# Mutating an antibody Fv against a DUF4286 domain-containing protein from Prauserella

Target sequence: MKLVIHSSPLEGRDEEFNEWYDTVHLKEVLDIPGVASGARYRVRSAGRGPGTEHRYATVYEIDGNPEAVLAEIFARSRDGRFQLSDSIDAAGTRMHFWEEL

Starting Fv: VH: EVQLQESGPSLVKPSQTLSLTCSVTGDSFSKGFLSWIRKFPGNKLEYMGYILTPRNIHYHPSLKSRISITRDTSKNQHYLQLSSVTTEDTATYYCANFELDYWGEGTLVTVSA VL: DIVLTQSPATLSVTPGDSVSLSCRASQSVQFKLHWYQQKSHESPRLLIKYATSRESGIPSRFSGSGSGTDFTLSINSVETEDFGMYFCQQSLGNTDTFGGGTKLEIK

Structure prediction before any mutation:
Amino acid sequence: MKLVIHSSPLEGRDEEFNEWYDTVHLKEVLDIPGVASGARYRVRSAGRGPGTEHRYATVYEIDGNPEAVLAEIFARSRDGRFQLSDSIDAAGTRMHFWEEL
Amino acid sequence: EVQLQESGPSLVKPSQTLSLTCSVTGDSFSKGFLSWIRKFPGNKLEYMGYILTPRNIHYHPSLKSRISITRDTSKNQHYLQLSSVTTEDTATYYCANFELDYWGEGTLVTVSA
Amino acid sequence: DIVLTQSPATLSVTPGDSVSLSCRASQSVQFKLHWYQQKSHESPRLLIKYATSRESGIPSRFSGSGSGTDFTLSINSVETEDFGMYFCQQSLGNTDTFGGGTKLEIK
Repeated sequence: MKLVIHSSPLEGRDEEFNEWYDTVHLKEVLDIPGVASGARYRVRSAGRGPGTEHRYATVYEIDGNPEAVLAEIFARSRDGRFQLSDSIDAAGTRMHFWEEL
Repeated sequence: EVQLQESGPSLVKPSQTLSLTCSVTGDSFSKGFLSWIRKFPGNKLEYMGYILTPRNIHYHPSLKSRISITRDTSKNQHYLQLSSVTTEDTATYYCANFELDYWGEGTLVTVSA
Repeated sequence: DIVLTQSPATLSVTPGDSVSLSCRASQSVQFKLHWYQQKSHESPRLLIKYATSRESGIPSRFSGSGSGTDFTLSINSVETEDFGMYFCQQSLGNTDTFGGGTKLEIK
């Protein structure tokens, strides 16, 4: 099971966004029970039509219960264990679980 | 994306327990994460509380002594109970997902003798 | 509780006017301030998330600005379908609160 997040910073704030993601947020999510590993990606066009609108993606490997992982993401966002950067386009962020076939 | 529908009695007598059900449909790992909100006469909204898991439930402090939010995942239903109601509890009651981007239609509950 | 004070309580305008609705928080809510529209006999509709991020499907005439304690919802060239109630909501911590609302009505 993978948790896949596509996200972009607000216009002109890539450096701040990436610093926050690399030094704070990746570790915050990795501390959740059931999140085994995570890696960040820059999205690049393959040249076929309009690509994804997001500039970045993060892929976490999930070895626990996906619902429980998601509940922890929401709980930690509320109780201050996660500190969301104001450099992120929050409404444009997309989060999906990918199940292997 | 989820769909939500409130159900329950439209009339409750003072001192009784108001009991509402929210039926949730949709294919999402977060369909068990729900909020309850009410709108009083005069268009005032009050956030009542949320459930993420049976061990992670939050109630508005002013309601904490009277409110219970529970769920039955096998039936895709969530339950709101509000005890010792008064006429001040007359409102339209909504269930919504945790992030408040999907709302039920709302159900009017009148508390009257 | 974090108190959200919306002003004005009522705003009477002609279609085509541009308007600004204010929401002030009793303490900083950072950027965790959201805007909803509620028309008569409808459920609330999320317009703006995190002060400035417009939800998918929301017309570009809606925009949000501000941070901390002072927030503004702007509607450029109000259309007839825009009349109704507008609420701000904060999500800092575990207890959300809503503003008292601004009624946008036809002049």

All structures and binding outcomes here come from computation, not measurement.

## Step 1: H:F33→Q + L:D96→E

With H:F33→Q + L:D96→E, predicted binding is much weaker. (H: and L: mark the antibody's heavy and light chains, each numbered sequentially; target residues have no prefix.)

In the parent, the best design so far, H:F33 in CDR-H1 lies against the target's helical residues E67, L70, A71 and F74, while L:D96 in CDR-L3 forms a salt bridge with R78. The mutant cannot be placed reliably. Losing the ring or lengthening the acid could be responsible.

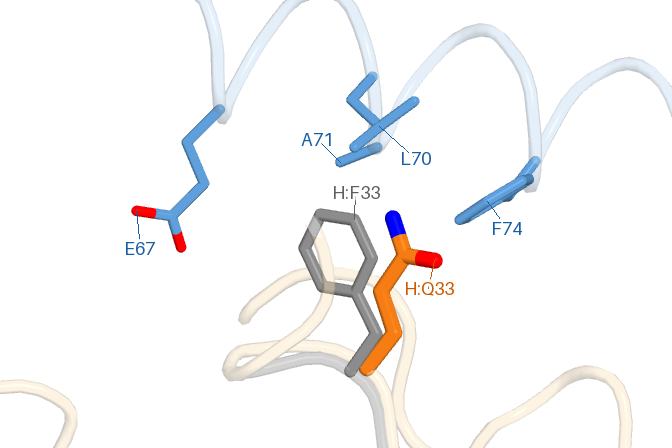
H:F33→Q overlaid on the parent's pose, with the old side chain gray, the new one orange, and target residues E67, L70, A71 and F74 blue. Here and below, any dashes link polar atoms that lie close in one sampled model; the text follows the consensus of the predictions, so the two can differ.

## Step 2: H:F98→G + L:G93→Q

The calculation strongly disfavors this pair and finds no dependable binding mode. Glycine removes the CDR-H3 ring that rests on F74 and R78. Glutamine may strain CDR-L3, where the backbone of L:G93 hydrogen-bonds to R78. Their effects cannot be separated.

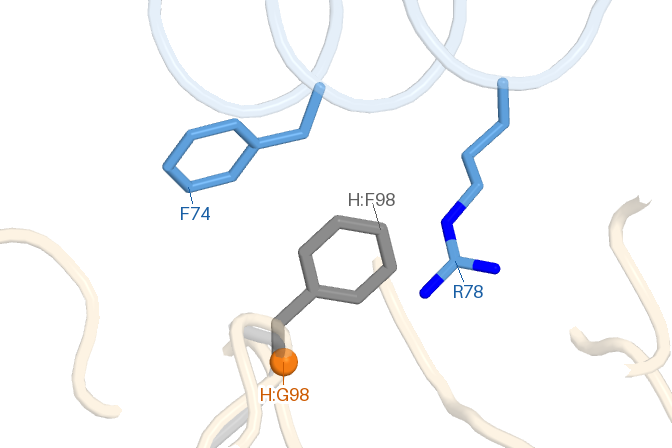
H:F98→G on the parent's pose, beside F74 and R78.

## Step 3: H:L52→I + H:F98→V

Together, these mutations are predicted to destabilize the complex. In CDR-H2, isoleucine keeps the leucine's contact with F74 but trades A75 for A71. Valine reaches F74 but not R78. H:F33 and H:E99 also lose touch with F74, although H:Y50 now meets it, suggesting a poorer fit around that ring.

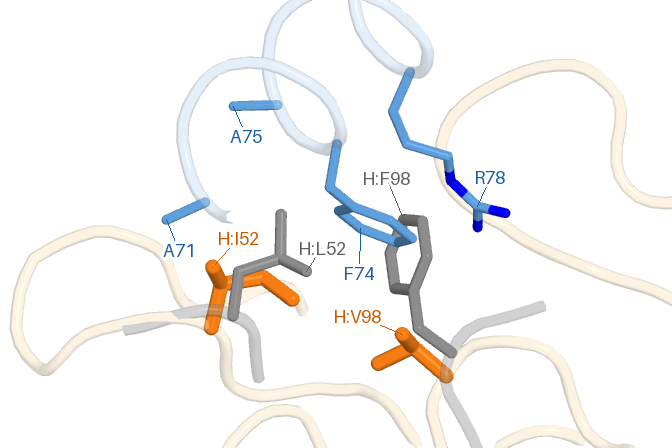
H:L52→I + H:F98→V with A71, F74, A75 and R78.

## Step 4: H:F33→H

Histidine at H:33 weakens predicted binding. It keeps the phenylalanine's neighbors and adds a hydrogen bond to the E67 backbone, while H:Y50 settles against R78. These gains probably fail to pay for putting a polar ring against L70 and F74.

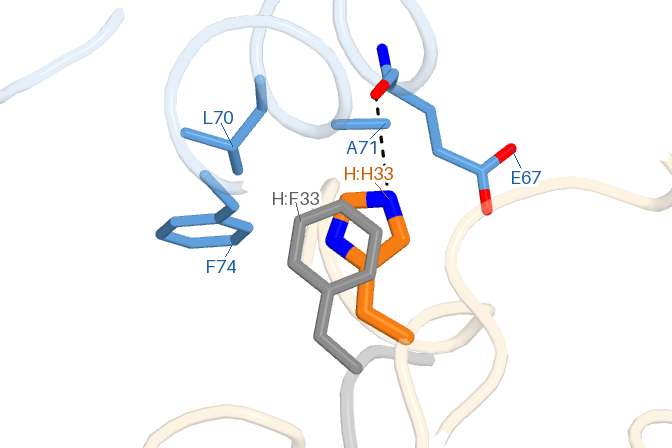
H:F33→H among E67, L70, A71 and F74.

## Step 5: L:S91→T

Predicted binding is essentially unchanged by L:S91→T, so the parent stays. Serine and threonine both only graze R78 from CDR-L3, which seems to leave the extra methyl little to do.

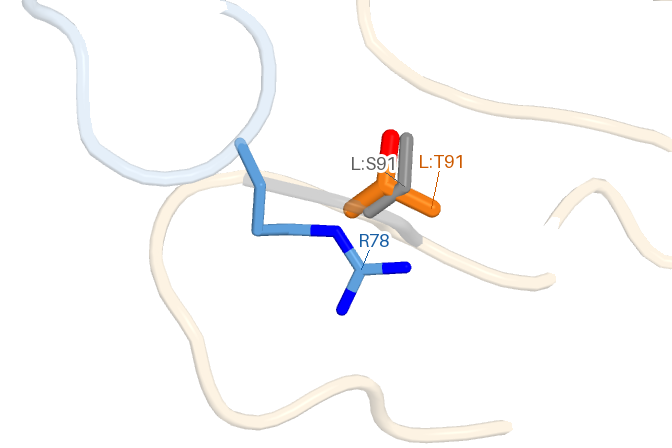
L:S91→T near R78.

## Step 6: H:F29→H

H:F29→H is expected to hurt. Either ring at this CDR-H1 position sits against P66 and the strand residue F97. The mutant even gains a contact between H:Y50 and R78, and a hydrogen bond from L:K32 to the S77 backbone. The likely cost is histidine's polarity on a nonpolar patch.

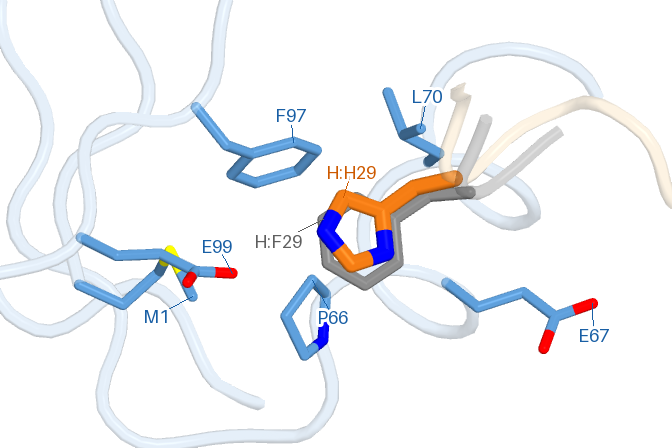
H:F29→H with nearby target residues, including P66, E67, L70 and F97.

## Step 7: H:F33→D

The modelled interface deteriorates sharply with aspartate at H:33, and no trustworthy pose remains. A short acid presumably cannot cover L70, A71 and F74 as the ring does, and it may repel E67.

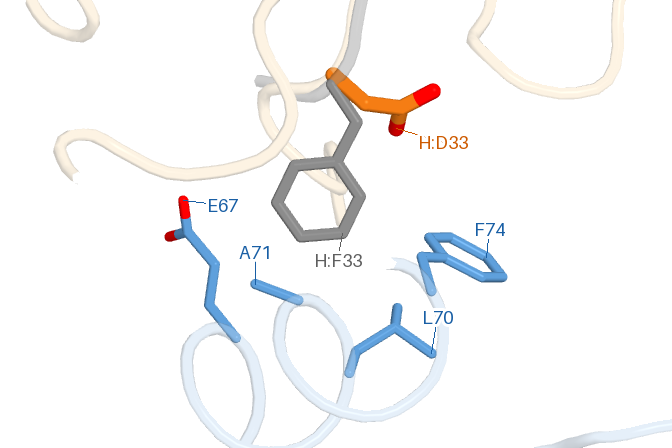
H:F33→D on the parent's pose, facing E67, L70, A71 and F74.

## Step 8: H:Y50→S + H:L52→Y

This CDR-H2 pair makes predicted binding far weaker. In the parent, H:Y50 just brushes R78 and H:L52 fits against F74 and A75. The mutant's placement is uncertain; tyrosine may crowd the helix, or serine may leave the loop less supported.

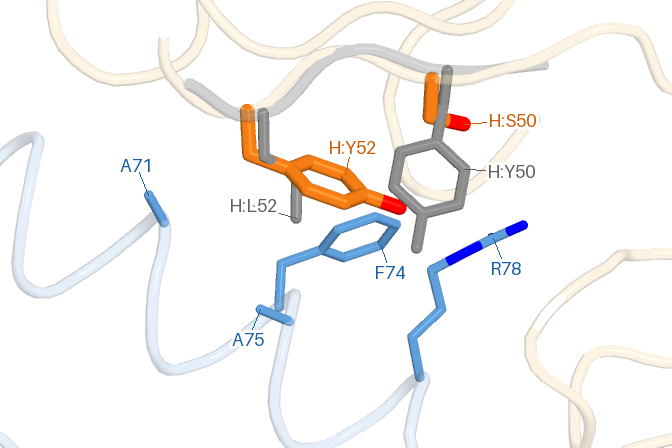
H:Y50→S + H:L52→Y with A71, F74, A75 and R78.

## Step 9: H:F33→Y

Tyrosine at H:33 is disfavored by the calculation. It retains the ring's contacts and hydrogen-bonds to the backbones of E67 and A71, but the salt bridge between framework residue H:R71 and E67 disappears. As with histidine, accommodating a polar group here appears to cost more than its hydrogen bonds return.

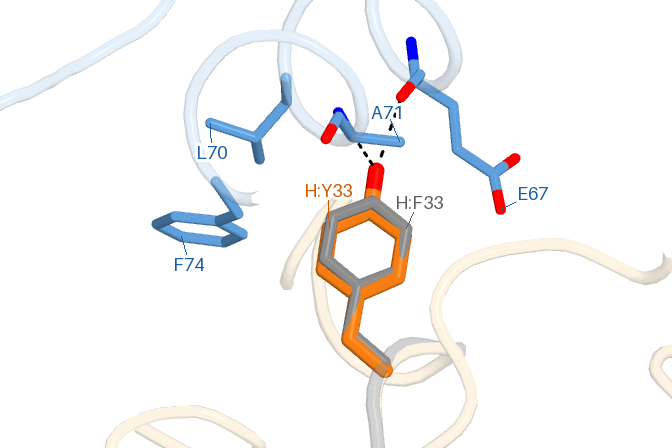
H:F33→Y against E67, L70, A71 and F74.

## Step 10: H:F33→I + L:N94→W

These two mutations are predicted to destabilize the complex severely, leaving no credible docking arrangement. Isoleucine is hydrophobic but lacks the flat face that H:F33 lays on the helix. Tryptophan adds bulk in CDR-L3, where asparagine only skims R78 and D79. Either could spoil the fit.

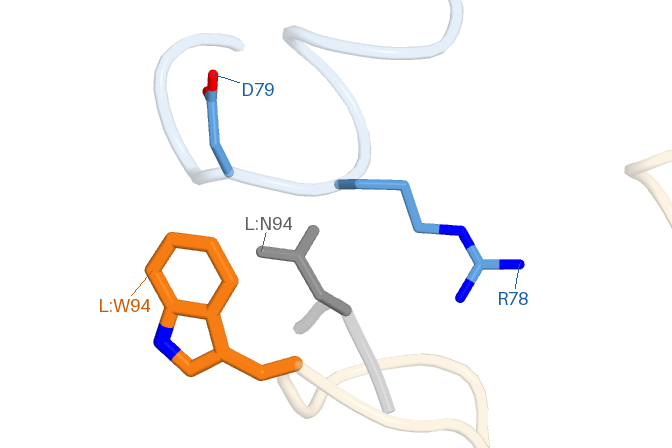
L:N94→W on the parent's pose, near R78 and D79.

## Step 11: L:Y50→D + L:N94→A

Predicted binding is weaker with L:Y50→D + L:N94→A. The CDR-L2 tyrosine leans on A90, whereas aspartate finds no lasting partner. L:A94 gains a backbone hydrogen bond to R78, so the lost ring is the more obvious suspect, though neither mutation is tested alone.

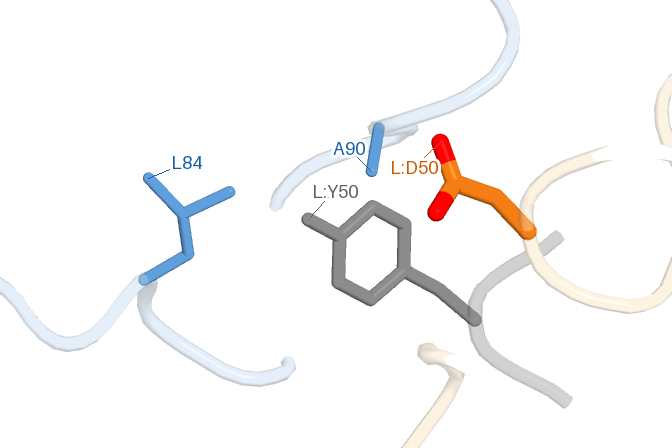
L:Y50→D beside L84 and A90.

## Step 12: L:F31→R

The calculation is indifferent to L:F31→R, and it is not kept. Phenylalanine in CDR-L1 touches D86, while arginine forms no persistent contact despite its complementary charge. The original contact seems to contribute little.

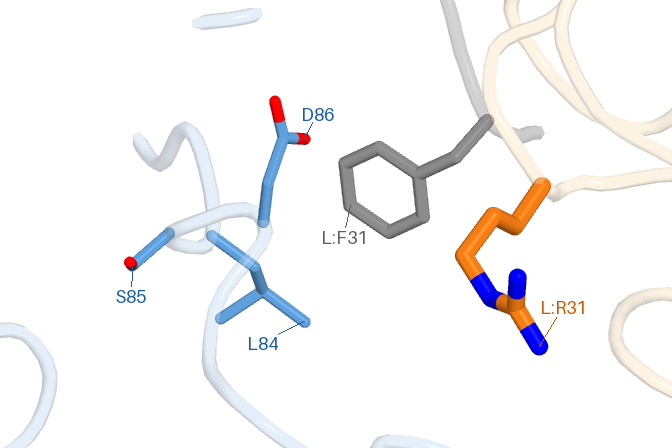
L:F31→R near L84, S85 and D86.

## Step 13: H:L52→I

On its own, H:L52→I is expected to hurt. Isoleucine keeps F74 and A75 and adds A71, so the contacts do not explain the loss. Branching next to the backbone may suit this position less well.

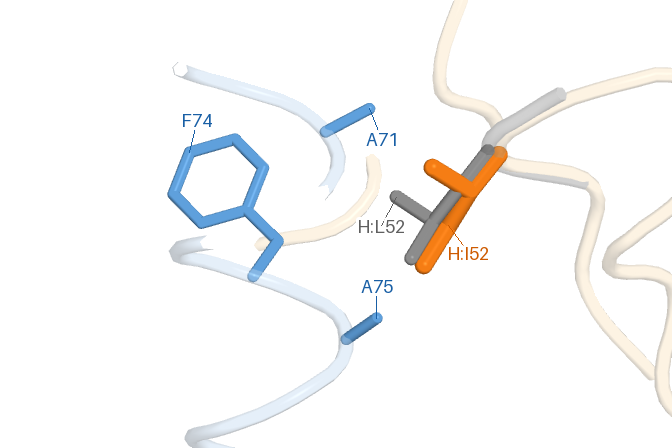
H:L52→I with A71, F74 and A75.

## Step 14: H:P54→E

The modelled interface improves with H:P54→E, and the mutant becomes the parent. Neither residue at this CDR-H2 position holds a contact with the target. Elsewhere, H:L52 picks up A71 and H:E99 eases away from F74. Replacing a rigid proline may let the loop settle differently, but the contacts offer no direct explanation.

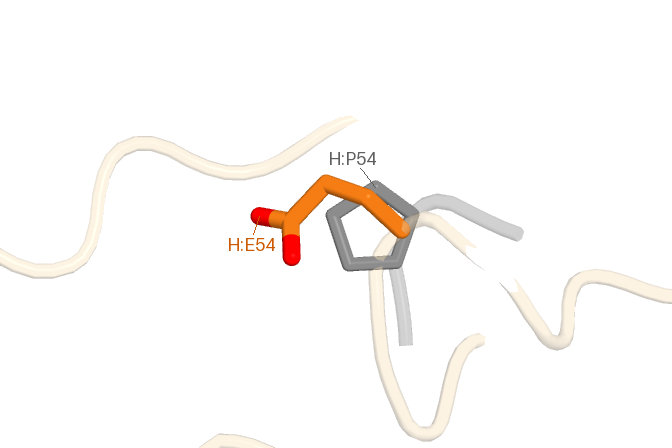
H:P54→E, with no target residue close enough to draw.

## Step 15: H:F29→I + H:N56→H

Predicted binding is stronger with H:F29→I + H:N56→H, and both join H:P54→E in the new parent.

Beforehand, H:F29 touches M1, P66 and F97. Isoleucine gives up M1 and adds E67 and L70, staying nonpolar while engaging more of the helix. In CDR-H2, asparagine hardly reaches A75, whereas histidine lies against A71 and A75 and hydrogen-bonds to E72. Both changes look useful, but neither can be credited alone.

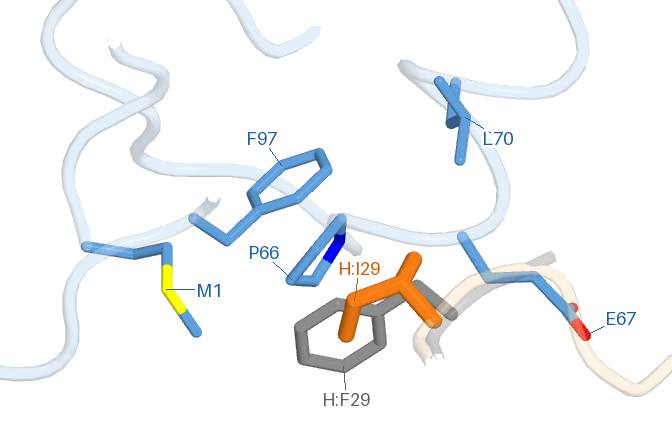
H:F29→I among M1, P66, E67, L70 and F97.

## Step 16: L:Q30→M

L:Q30→M leaves predicted binding about level and is not adopted. Neither side chain engages the target consistently from this CDR-L1 position, so the more hydrophobic methionine apparently has nothing to cover.

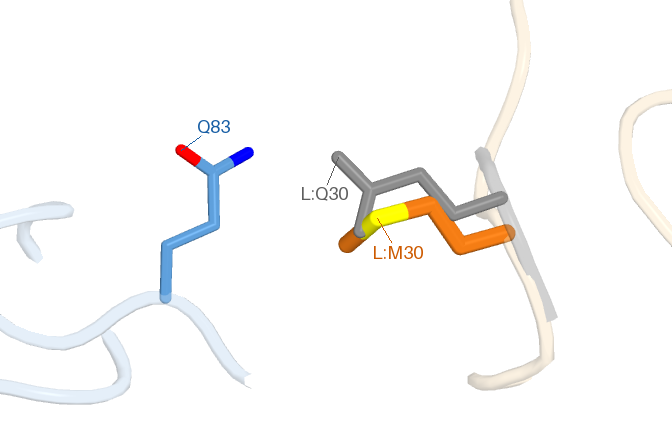
L:Q30→M near Q83.

## Step 17: H:E99→D

Shortening H:E99 to aspartate is expected neither to help nor to hurt, and the parent stands. The CDR-H3 glutamate has only a glancing contact with F74, and aspartate loses it at no evident cost.

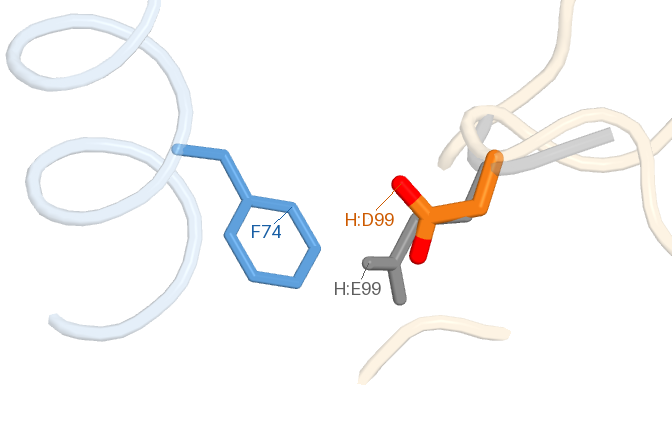
H:E99→D beside F74.

## What this target wants from a binder

The best design carries H:F29→I + H:P54→E + H:N56→H. Its predicted binding is much stronger than that of the starting Fv, and its interface is modelled with confidence.

Best design: VH: EVQLQESGPSLVKPSQTLSLTCSVTGDSISKGFLSWIRKFPGNKLEYMGYILTERHIHYHPSLKSRISITRDTSKNQHYLQLSSVTTEDTATYYCANFELDYWGEGTLVTVSA VL: DIVLTQSPATLSVTPGDSVSLSCRASQSVQFKLHWYQQKSHESPRLLIKYATSRESGIPSRFSGSGSGTDFTLSINSVETEDFGMYFCQQSLGNTDTFGGGTKLEIK

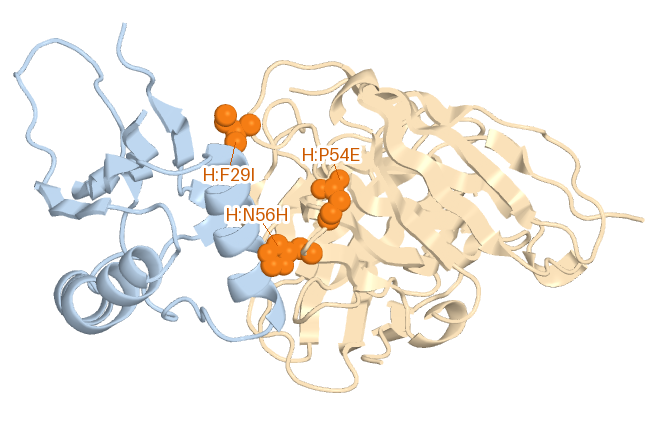
The whole complex, with the target pale blue, the antibody pale orange, and the side chains of H:I29, H:E54 and H:H56 as orange spheres.

The predictions favor nonpolar cover over the target's helical face at L70, A71, F74 and A75. Phenylalanine at H:33 and leucine at H:52 do better than every replacement tried. Phenylalanine at H:98 spans F74 and R78 and also looks worth keeping, though it is only changed in pairs. H:29 appears to need a hydrophobic side chain against P66 and F97, but not necessarily a ring.

Around that core, the favored design gives the target's charged residues polar partners: H:R71 for E67, H:H56 for E72, and L:D96 and the L:G93 backbone for R78. It also keeps L:Y50, now against A91, and prefers glutamate to proline at H:54, outside the contact area.

The calculations argue against polar or charged groups at H:33, even when they add hydrogen bonds, and against histidine at H:29 or isoleucine at H:52. The substitutions tried at the fringe, at L:30, L:31, L:91 and H:99, make little predicted difference.